# Minibinder design notes: phosphatase YihX

The target is phosphatase YihX.

Target sequence: MNDTQHIDTIVFDLGGVLIDWNPRHLYRKIFNDEVEMERFLTEVCNSEWNEQQDAGRPWTEGVAEAIKQHPHYEAEIRAYHERWPETLNGAIDDTVSLLEALKRSGIRLLALTNWSNETFHFAEEQFPFLTQFEGILVSGYERLAKPDPRIFNLLIERYHLTPQRTIFIDDSLHNVEGARNVGLHALQFTDAQKLKQDLIALGVKFD

Starting binder, 81 residues: DDLFDDDDDDDDDRRRRRRRRLYREFFRAQRAMQDIFYLLYERLRENGISDEEAREIVRAFRELFHDLLARAFERELRRIE

This is the structural model for those sequences.
């Protein structure tokens, strides 16, 4: 049985870690006033609403619900679905370089992302580096989302992970805490250089 | 040189569509095989293989599948380019 300090698997979040996803990439094209844009993103198409799609709610249902509650924003709400790919602004290149170095070292690589099953194909089509993962667990397909312990336990079971030999990487502290609560090592992502230092401190080697 | 003639200039969109389909098929295949690996694990356990040995066997097959899929994908990607 391997030492608990020997890391054999790294699990990456995608948005905010490897992929530059932000609804503001779309909504700065729609709103002239940043204050109004931020109010829209905090009060209308906010994180809680978006997380329902990440957990598998159909976009047609989510859009209809938001319009019902905020009819004056119908066009802006529809844009989130109809122009969804504009929320992507490319890869986070420094993190992708780190992923590629990890792949060359032979460590197992997986991804665990909160993402709608209806829109994940945009990432699959745009980001070739995703093929470097042994598998990608997408919340919308599973109808479970981080930080719910059930999605972390599903990841462990499906890929037969040893939690004490696995590092989970996410930019959300709640998701990091969720992973730790099921026994995974977890690191809060801020940037690729900090991530590299943290991985080295946990004994991960880069070649 | 009819295979590389001027009618390919209008097919950049066709090439992009083929590339997108290839990526979709890669990820669809990867996702579909997880059910098979789960069933393999269960069959091993039903036949008295320990949890740890069953996990090691399934992991080995998953790694092989990923390698084979990646090689097939790279070959098809080169044909598009």
């Amino acid at each position: 049985m391997n030492d608990t300090q020997h890391i054999d698997t790294i699990v990456f979040d995608l948005g905010g870690v490897l992929i530059d996803w932000n609804p503001r990439h779309l909504y700065r094209k729609i709103f002239n006033d940043e204050v109004e844009m931020e109010r829209f993103l905090t009060e209308v198409c906010n994180s809680e609403w978006n997380e329902q799609q990440d957990a598998g709610r159909p976009w047609t249902e989510g859009v209809a619900e938001a319009i019902k509650q905020h009819p004056h924003y119908e066009a802006e709400i529809r844009a989130y679905h109809e122009r969804w790919p504009e929320t992507l602004n490319g890869a986070i290149d420094d993190t992708v370089s780190l992923l590629e170095a990890l792949k060359r070292s032979g460590i197992r690589l997986l991804a665990l992302t909160n993402w709608s099953n209806e829109t994940f194909h945009f990432a699959e089509e745009q980001f070739p580096f995703l093929t470097q993962f042994e598998g990608i667990l997408v919340s919308g397909y599973e109808r479970l989302a981080k930080p719910d312990p059930r999605i972390f336990n599903l990841l462990i079971e499906r890929y037969h992970l040893t939690p004490q030999r696995t590092i989970f990487i996410d930019d959300s502290l709640h998701n990091v805490e969720g992973a730790r609560n099921v026994g995974l090592h977890a690191l809060q992502f801020t940037d690729a250089q900090k991530l590299k230092q943290d991985l080295i401190a946990l004994g991960v080697k880069f070649d | 040189d009819d295979l590389f003639d001027d009618d390919d200039d209008d097919d950049d969109d066709r090439r992009r569509r083929r590339r997108r389909r290839l990526y979709r098929e890669f990820f669809r295949a990867q996702r579909a095989m997880q059910d098979i690996f789960y069933l393999l694990y269960e069959r091993l356990r039903e036949n008295g293989i320990s949890d740890e040995e069953a996990r090691e066997i399934v992991r080995a097959f998953r790694e092989l599948f990923h390698d084979l899929l990646a090689r097939a994908f790279e070959r098809e990607l080169r044909r598009i380019e």

All structures and binding effects below were computed by models; none of them is an experimental finding.

**Trial 1.** Note on Y23D with Q30M: predicted binding went down sharply. Both positions are on the binder's first helix. In the parent sequence, Tyr23 packed against target Pro128 and Thr131, while Gln30 hydrogen-bonded to the backbone of target Phe133 and Glu134 and lay against Gly135. With both changes in place, the model could not settle on a placement for the binder, so there were no new contacts to compare. A likely factor is that Asp23 put a negative charge where an aromatic ring had been, close to the acidic target residues Glu124 and Glu125. The pair was tested together, so the blame cannot be divided. The parent sequence was kept.

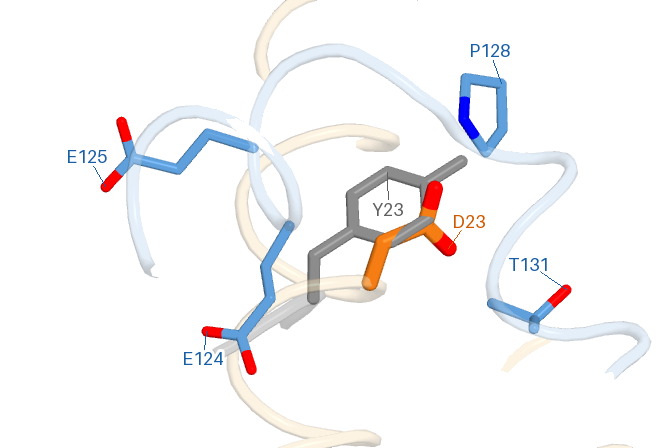
Close-up of Y23D, with the old side chain in gray, the new one in orange and target residues Glu124, Glu125, Pro128 and Thr131 in blue. These views use one predicted model apiece and draw its polar contacts as dashes; the text follows the consensus of the predictions, so the two can differ.

**Trial 2.** Entry type: variant. Change: F27N with Q30Y. Predicted verdict: strongly destabilizing for binding. Phe27, on the first helix, had packed against target Glu124, Leu130, Thr131 and Ile136, and Gln30 had made its backbone hydrogen bonds to Phe133 and Glu134. Once again the model gave no dependable placement. Asn is small and polar, so it probably could not fill the greasy space next to Leu130 and Ile136 that Phe27 had occupied. Whether Tyr30 did harm of its own cannot be told from this pair. The parent sequence stayed as it was.

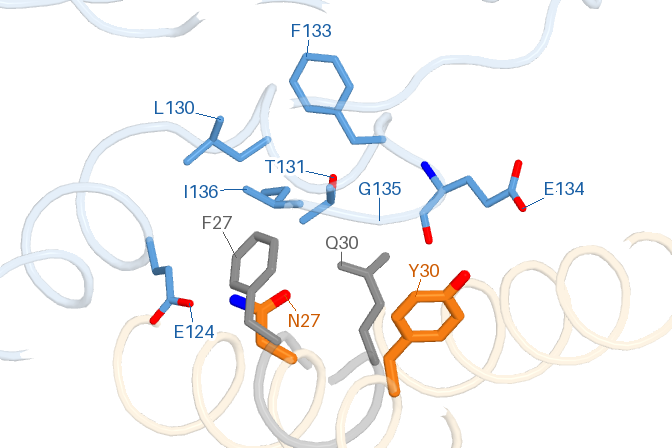
Close-up of F27N and Q30Y, laid onto the earlier design's pose, with target residues Glu124, Leu130, Thr131, Phe133, Glu134, Gly135 and Ile136.

**Trial 3.** Benchmarked against the parent sequence, the variant with Q30K and R59M was predicted to rank lower for binding. Lys30 kept the hydrogen bonds to the backbone of target Phe133 and Glu134 but no longer packed against Gly135. On the second helix, Arg59 had formed a salt bridge with target Asp8 while lying against Arg108, a residue of its own charge. Met59 still packed on Arg108 but, being uncharged, could not pair with Asp8. That lost salt bridge may have contributed, though the two changes were not separated. Neither was carried forward.

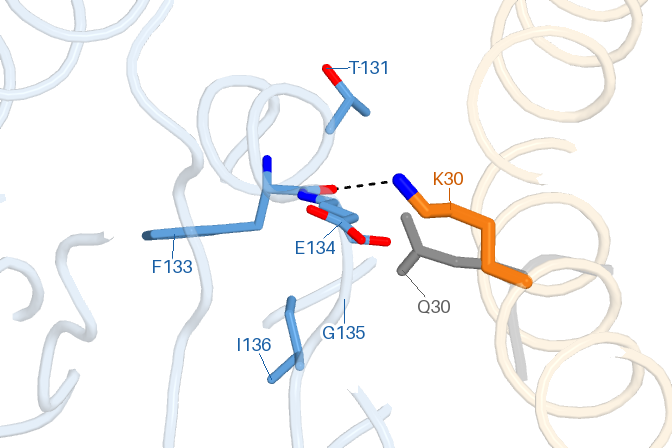
Close-up of Q30K, with target residues Thr131, Phe133, Glu134, Gly135 and Ile136.

**Trial 4.** The variant with Y23R, R31Y, Q34D and E63D looked, by prediction, like a worse binder than the parent sequence. Arg23 moved from target Pro128 and Thr131 to Glu124 and Glu125, and hydrogen-bonded to the backbone of Glu125. Tyr31 replaced a salt bridge to Glu124 with a hydrogen bond and gave up packing on Tyr141. Asp34 stayed against Arg158 and hydrogen-bonded to Tyr159, whereas Asp63, on the second helix, came near Glu134, which carries the same charge. Gln30 also lost its packing on Gly135. Several polar contacts were gained, so the lost packing may have mattered more, but four simultaneous changes leave the cause open. The parent sequence was retained.

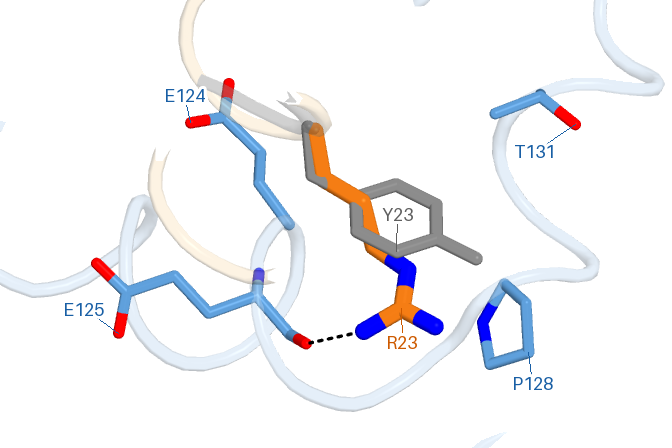
Close-up of Y23R, with target residues Glu124, Glu125, Pro128 and Thr131.

**Trial 5.** Note on R17K with A70L: predicted binding went up. Residue 17, on the first helix, had no steady contact with the target before or after. Ala70, on the second helix, had none either, but Leu70 reached far enough to graze target Thr131. Nearby, binder His66 gained a hydrogen bond to the backbone of Thr131, while Gln30 lost its packing on Gly135. The larger hydrophobic side chain at position 70 may have helped fill space near Thr131, although the contact was slight and R17K was changed with it. Both changes were carried forward into a new parent sequence.

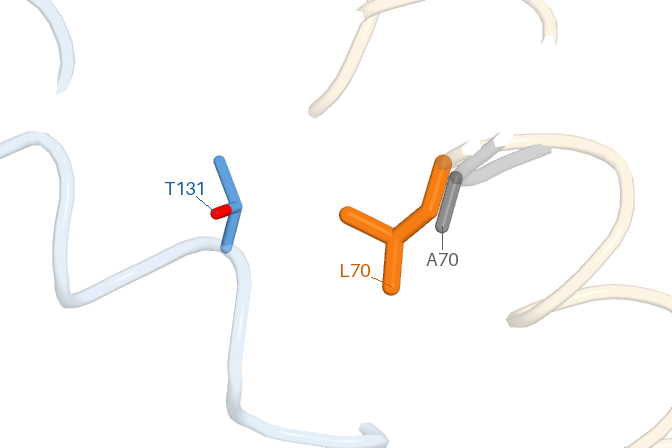
Close-up of A70L, with target residue Thr131.

**Trial 6.** Entry type: variant. Change: L70Q. Predicted verdict: destabilizing for binding. This was a single change, so the effect belongs to position 70. Leu70 had only grazed target Thr131, whereas Gln70 hydrogen-bonded to its backbone, and binder Gln30 regained packing on Gly135. On paper the contacts improved, so they do not explain the result. The parent sequence kept Leu70.

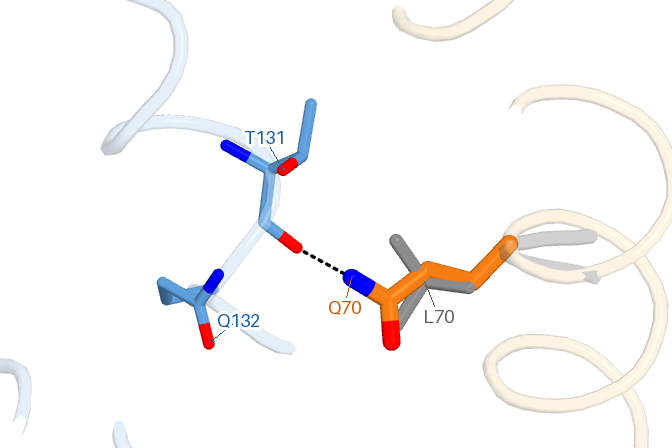
Close-up of L70Q, with target residues Thr131 and Gln132.

**Trial 7.** Benchmarked against the parent sequence, the variant with Q30E and L70N was predicted to rank far lower for binding. Gln30 had hydrogen-bonded to the backbone of target Phe133 and Glu134; Glu30 made only glancing contact with those residues and Gly135. Asn70 touched Thr131 as lightly as Leu70 had. Binder Arg62 gained a salt bridge with Glu134, which evidently did not compensate in the prediction. The negative charge of Glu30 was probably unwelcome beside target Glu134, though L70N may also have played a part. Neither change was kept.

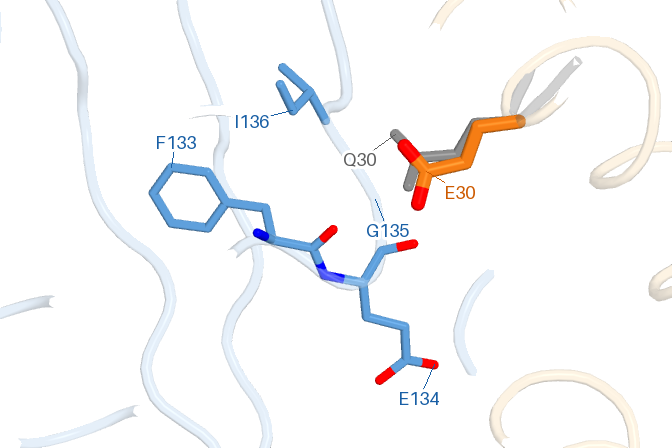
Close-up of Q30E, with target residues Phe133, Glu134, Gly135 and Ile136.

**Trial 8.** The variant with Y41H and R62L looked, by prediction, like neither a better nor a worse binder than the parent sequence. His41, near the end of the first helix, packed on target His160 just as Tyr41 had. On the second helix, Leu62 kept the packing on Glu134 and Tyr159 but lost Arg62's hydrogen bond to the backbone of Arg158. It also removed a positive charge from beside Arg108. Elsewhere, Gln34 gained a hydrogen bond to Arg158 and His66 packed on Phe133, while Glu63 came close to like-charged Glu134. These gains and losses may have roughly cancelled. The parent sequence was left unchanged.

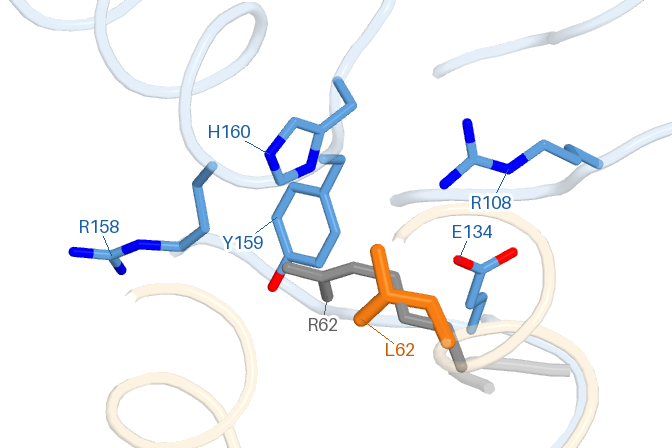
Close-up of R62L, with target residues Arg108, Glu134, Arg158, Tyr159 and His160.

**Trial 9.** Note on R20L with Y41I: predicted binding went down sharply. Leu20 still packed on target Glu125 and Ile41 still packed on His160, so both direct contacts survived in some form. Binder His66 even gained packing on Phe133, but Arg24 lost its packing on Glu125. Leu20 took away a positive charge near an acidic residue, and Ile41 took away an aromatic ring; either could have contributed, and the pair does not show which. The parent sequence was kept.

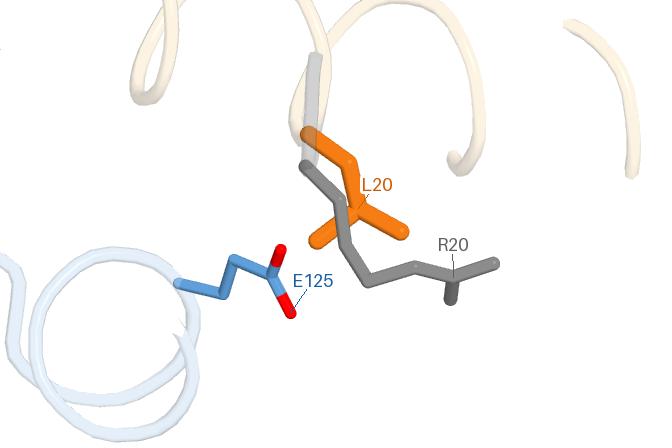
Close-up of R20L, with target residue Glu125.

**Trial 10.** Entry type: variant. Change: Y41R. Predicted verdict: strongly destabilizing for binding. Tyr41 had packed on target His160. Arg41 did the same and added a salt bridge with Glu157 and a hydrogen bond to that residue's backbone. Judged by contacts alone, this should have been an improvement, and nothing in them accounts for so large a drop. As the only change, it does show that the model disfavored Arg here. Tyr41 remained in the parent sequence.

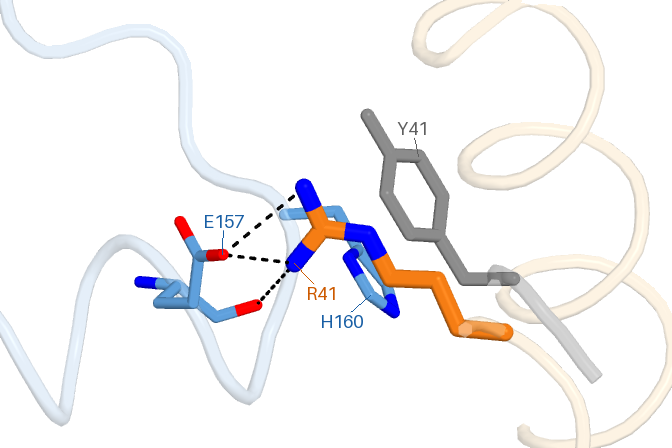
Close-up of Y41R, with target residues Glu157 and His160.

**Trial 11.** Benchmarked against the parent sequence, the F27L variant was predicted to rank far lower for binding. Phe27 had packed against target Glu124, Leu130, Thr131 and Ile136. Leu is also hydrophobic, yet with this one change the model lost its confidence in where the binder sat. Leu is smaller and has no aromatic ring, so it probably filled the space less well; greasiness alone was apparently not enough. Phe27 was retained.

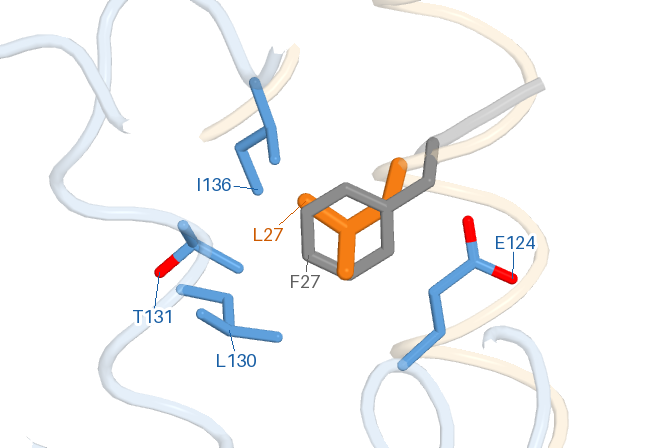
Close-up of F27L, with target residues Glu124, Leu130, Thr131 and Ile136.

**Trial 12.** The R24Y variant looked, by prediction, like a worse binder than the parent sequence. Arg24, on the first helix, had packed on target Glu125 and formed a salt bridge with it. Tyr24 lost both contacts and only brushed Glu124. Tyr is neutral and cannot replace the charge pairing, which is the likeliest reason for the decline. The parent sequence kept Arg24.

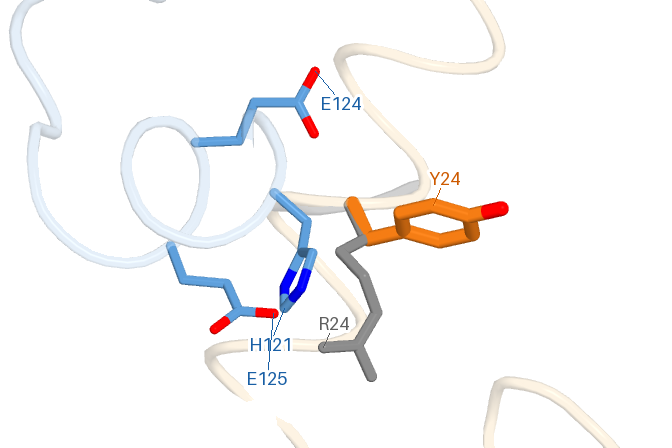
Close-up of R24Y, with target residues His121, Glu124 and Glu125.

**Trial 13.** Note on F26N: predicted binding went down sharply. Phe26 sits on the first helix and had packed on target Thr131. With Asn there, the model no longer found a reliable placement for the binder. Swapping a large aromatic side chain for a small polar one probably cost hydrophobic packing. Since this was the only change, the loss can be assigned to position 26. Phe26 stayed.

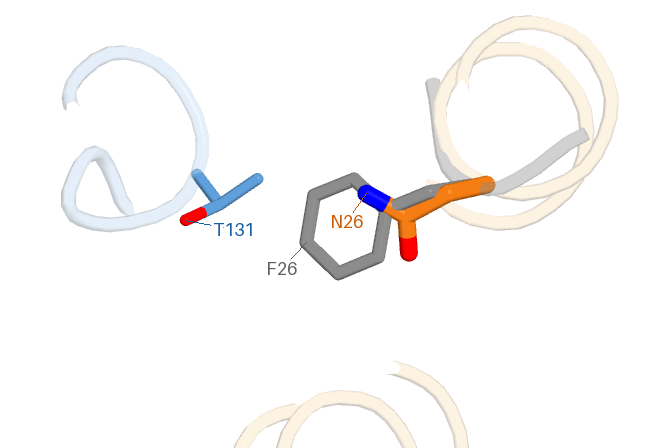
Close-up of F26N, laid onto the earlier design's pose, with target residue Thr131.

**Trial 14.** Entry type: variant. Change: R62Q. Predicted verdict: stabilizing for binding. Arg62, on the second helix, had packed on target Glu134 and Tyr159 and hydrogen-bonded to the backbone of Arg158, but it lay close to Arg108, another positive charge. Gln62 kept the hydrogen bond to the Arg158 backbone and formed a new one with Arg108, at the cost of the earlier packing. Binder Gln30 regained packing on Gly135, and His66 packed on Phe133. Replacing a like-charge clash with a neutral, polar partner for Arg108 probably helped. R62Q joined the parent sequence.

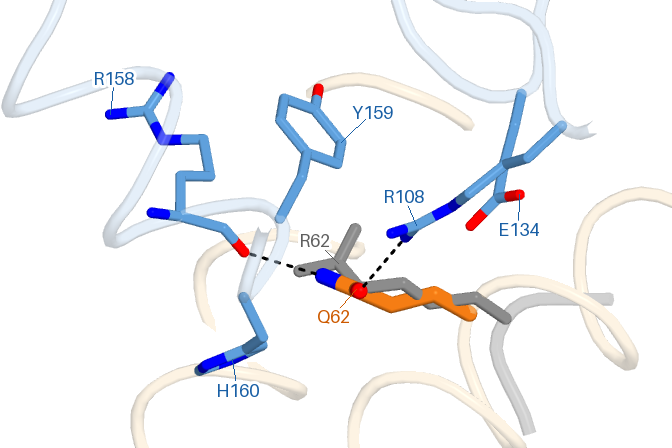
Close-up of R62Q, with target residues Arg108, Glu134, Arg158, Tyr159 and His160.

**Trial 15.** Benchmarked against the parent sequence, the variant with L3F, F4W, Y23L and R55A was predicted to rank higher for binding. Residues 3 and 4 made no steady contact with the target before or after. Leu23 kept Tyr23's packing on target Pro128, and exchanged Thr131 for Glu125. On the second helix, Ala55 still packed on His160 despite being much smaller than Arg. Leu70 now packed firmly on Thr131, while Gln30 again lost Gly135. The fuller packing by Leu70 may have helped, but the four changes cannot be ranked. All four were carried forward.

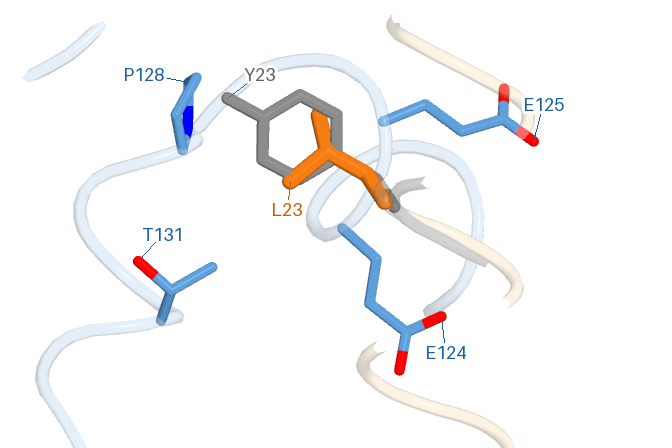
Close-up of Y23L, with target residues Glu124, Glu125, Pro128 and Thr131.

**Trial 16.** The variant with Y38E and L68A looked, by prediction, like neither a better nor a worse binder than the parent sequence. Tyr38, on the first helix, had no steady target contact, whereas Glu38 formed a salt bridge with target Arg158. Binder Gln34, however, lost its packing on Tyr159, which may have offset the gain. Position 68, on the second helix, touched nothing on the target either way. The parent sequence was not updated.

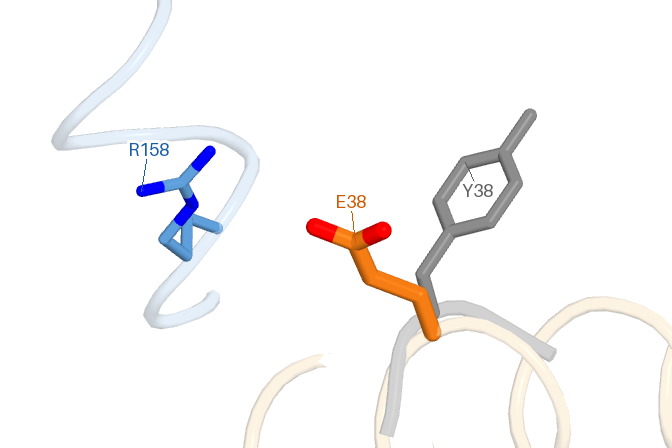
Close-up of Y38E, with target residue Arg158.

**Trial 17.** Note on D10S: predicted binding stayed about where it was. Residue 10 lies on the first helix, away from the target, and neither Asp nor Ser made a steady contact. The absence of any interface role fits the flat result. Asp10 was kept.

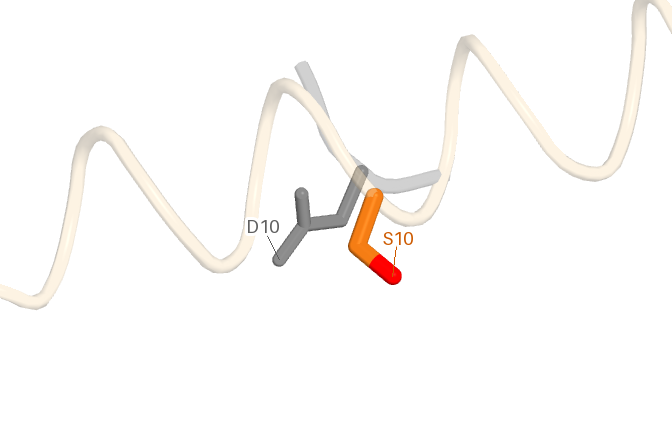
Close-up of D10S, with no target residue close enough to be drawn.

**Trial 18.** Entry type: variant. Change: R20L with L70Q. Predicted verdict: strongly destabilizing for binding. Leu20 packed on target Thr131 instead of Glu125, and Gln70 left Thr131 to hydrogen-bond with Glu142. The whole binder shifted on the target: Gln34 lost its packing on Arg158, and Arg59 lost its hydrogen bond to the backbone of His160. Removing Arg20's charge near Glu125 and Leu70's hydrophobic packing may both have loosened the original placement, but their shares are unknown. Neither change was kept.

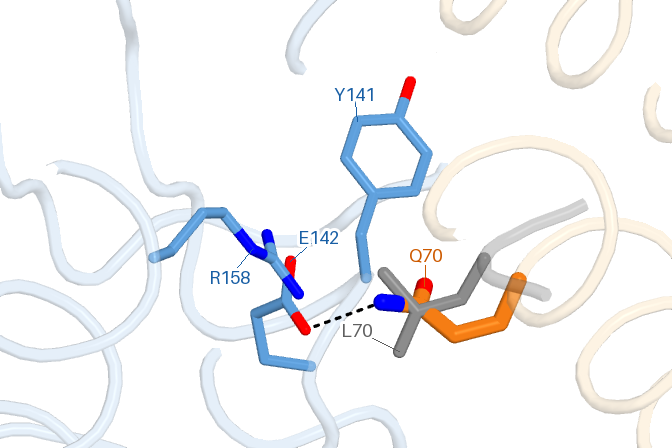
Close-up of L70Q, with the old binder laid onto the new pose and target residues Tyr141, Glu142 and Arg158.

The overall best was the design from trial 15, predicted to bind far better than the starting binder.

Final binder: DDFWDDDDDDDDDRRRKRRRRLLREFFRAQRAMQDIFYLLYERLRENGISDEEAAEIVRAFQELFHDLLLRAFERELRRIE

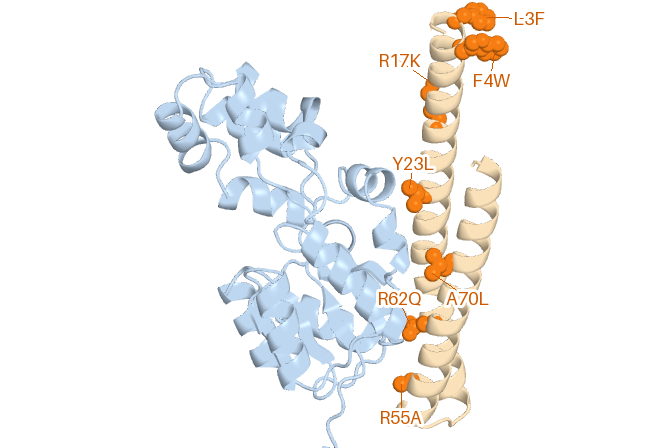
The whole final complex, with the target in pale blue, the binder in pale orange and the side chains that differ from the start as orange spheres.

## What this target wants from a binder

The predictions favor a first helix with an aromatic core. Phe26 and Phe27 face target Thr131, with Phe27 also reaching Leu130 and Ile136. Single changes to Asn26 or Leu27 were each predicted to be very costly, so both positions should stay large and aromatic. Position 23 accepted Leu beside Pro128 as part of a favorable group; Asp and Arg appeared only in groups that fared worse.

Around that core, the acidic patch at Glu124 and Glu125 favors positive charge. Arg24 has the clearest support, from a single change. Arg20 is probably worth keeping too, since both groups containing Leu20 fell sharply, and Arg31 pairs with Glu124 in the final design. Gln30 suits the exposed backbone of Phe133 and Glu134. Every replacement tried there accompanied a worse prediction, but always alongside another change.

At the His160 end, Tyr41 is the safe choice: Arg was clearly disfavored, and His was tolerated only in company with R62L. Near Arg108, a neutral, polar Gln62 was favored over Arg. Leu70 was favored over Gln beside Thr131, even though Gln made a hydrogen bond.

The main things to avoid are small or polar residues in the aromatic core, added negative charge near Glu124, Glu125 and Glu134, and added positive charge near Arg108. A new hydrogen bond or salt bridge is not proof of progress: L70Q and Y41R both gained polar contacts and were still predicted to bind less well.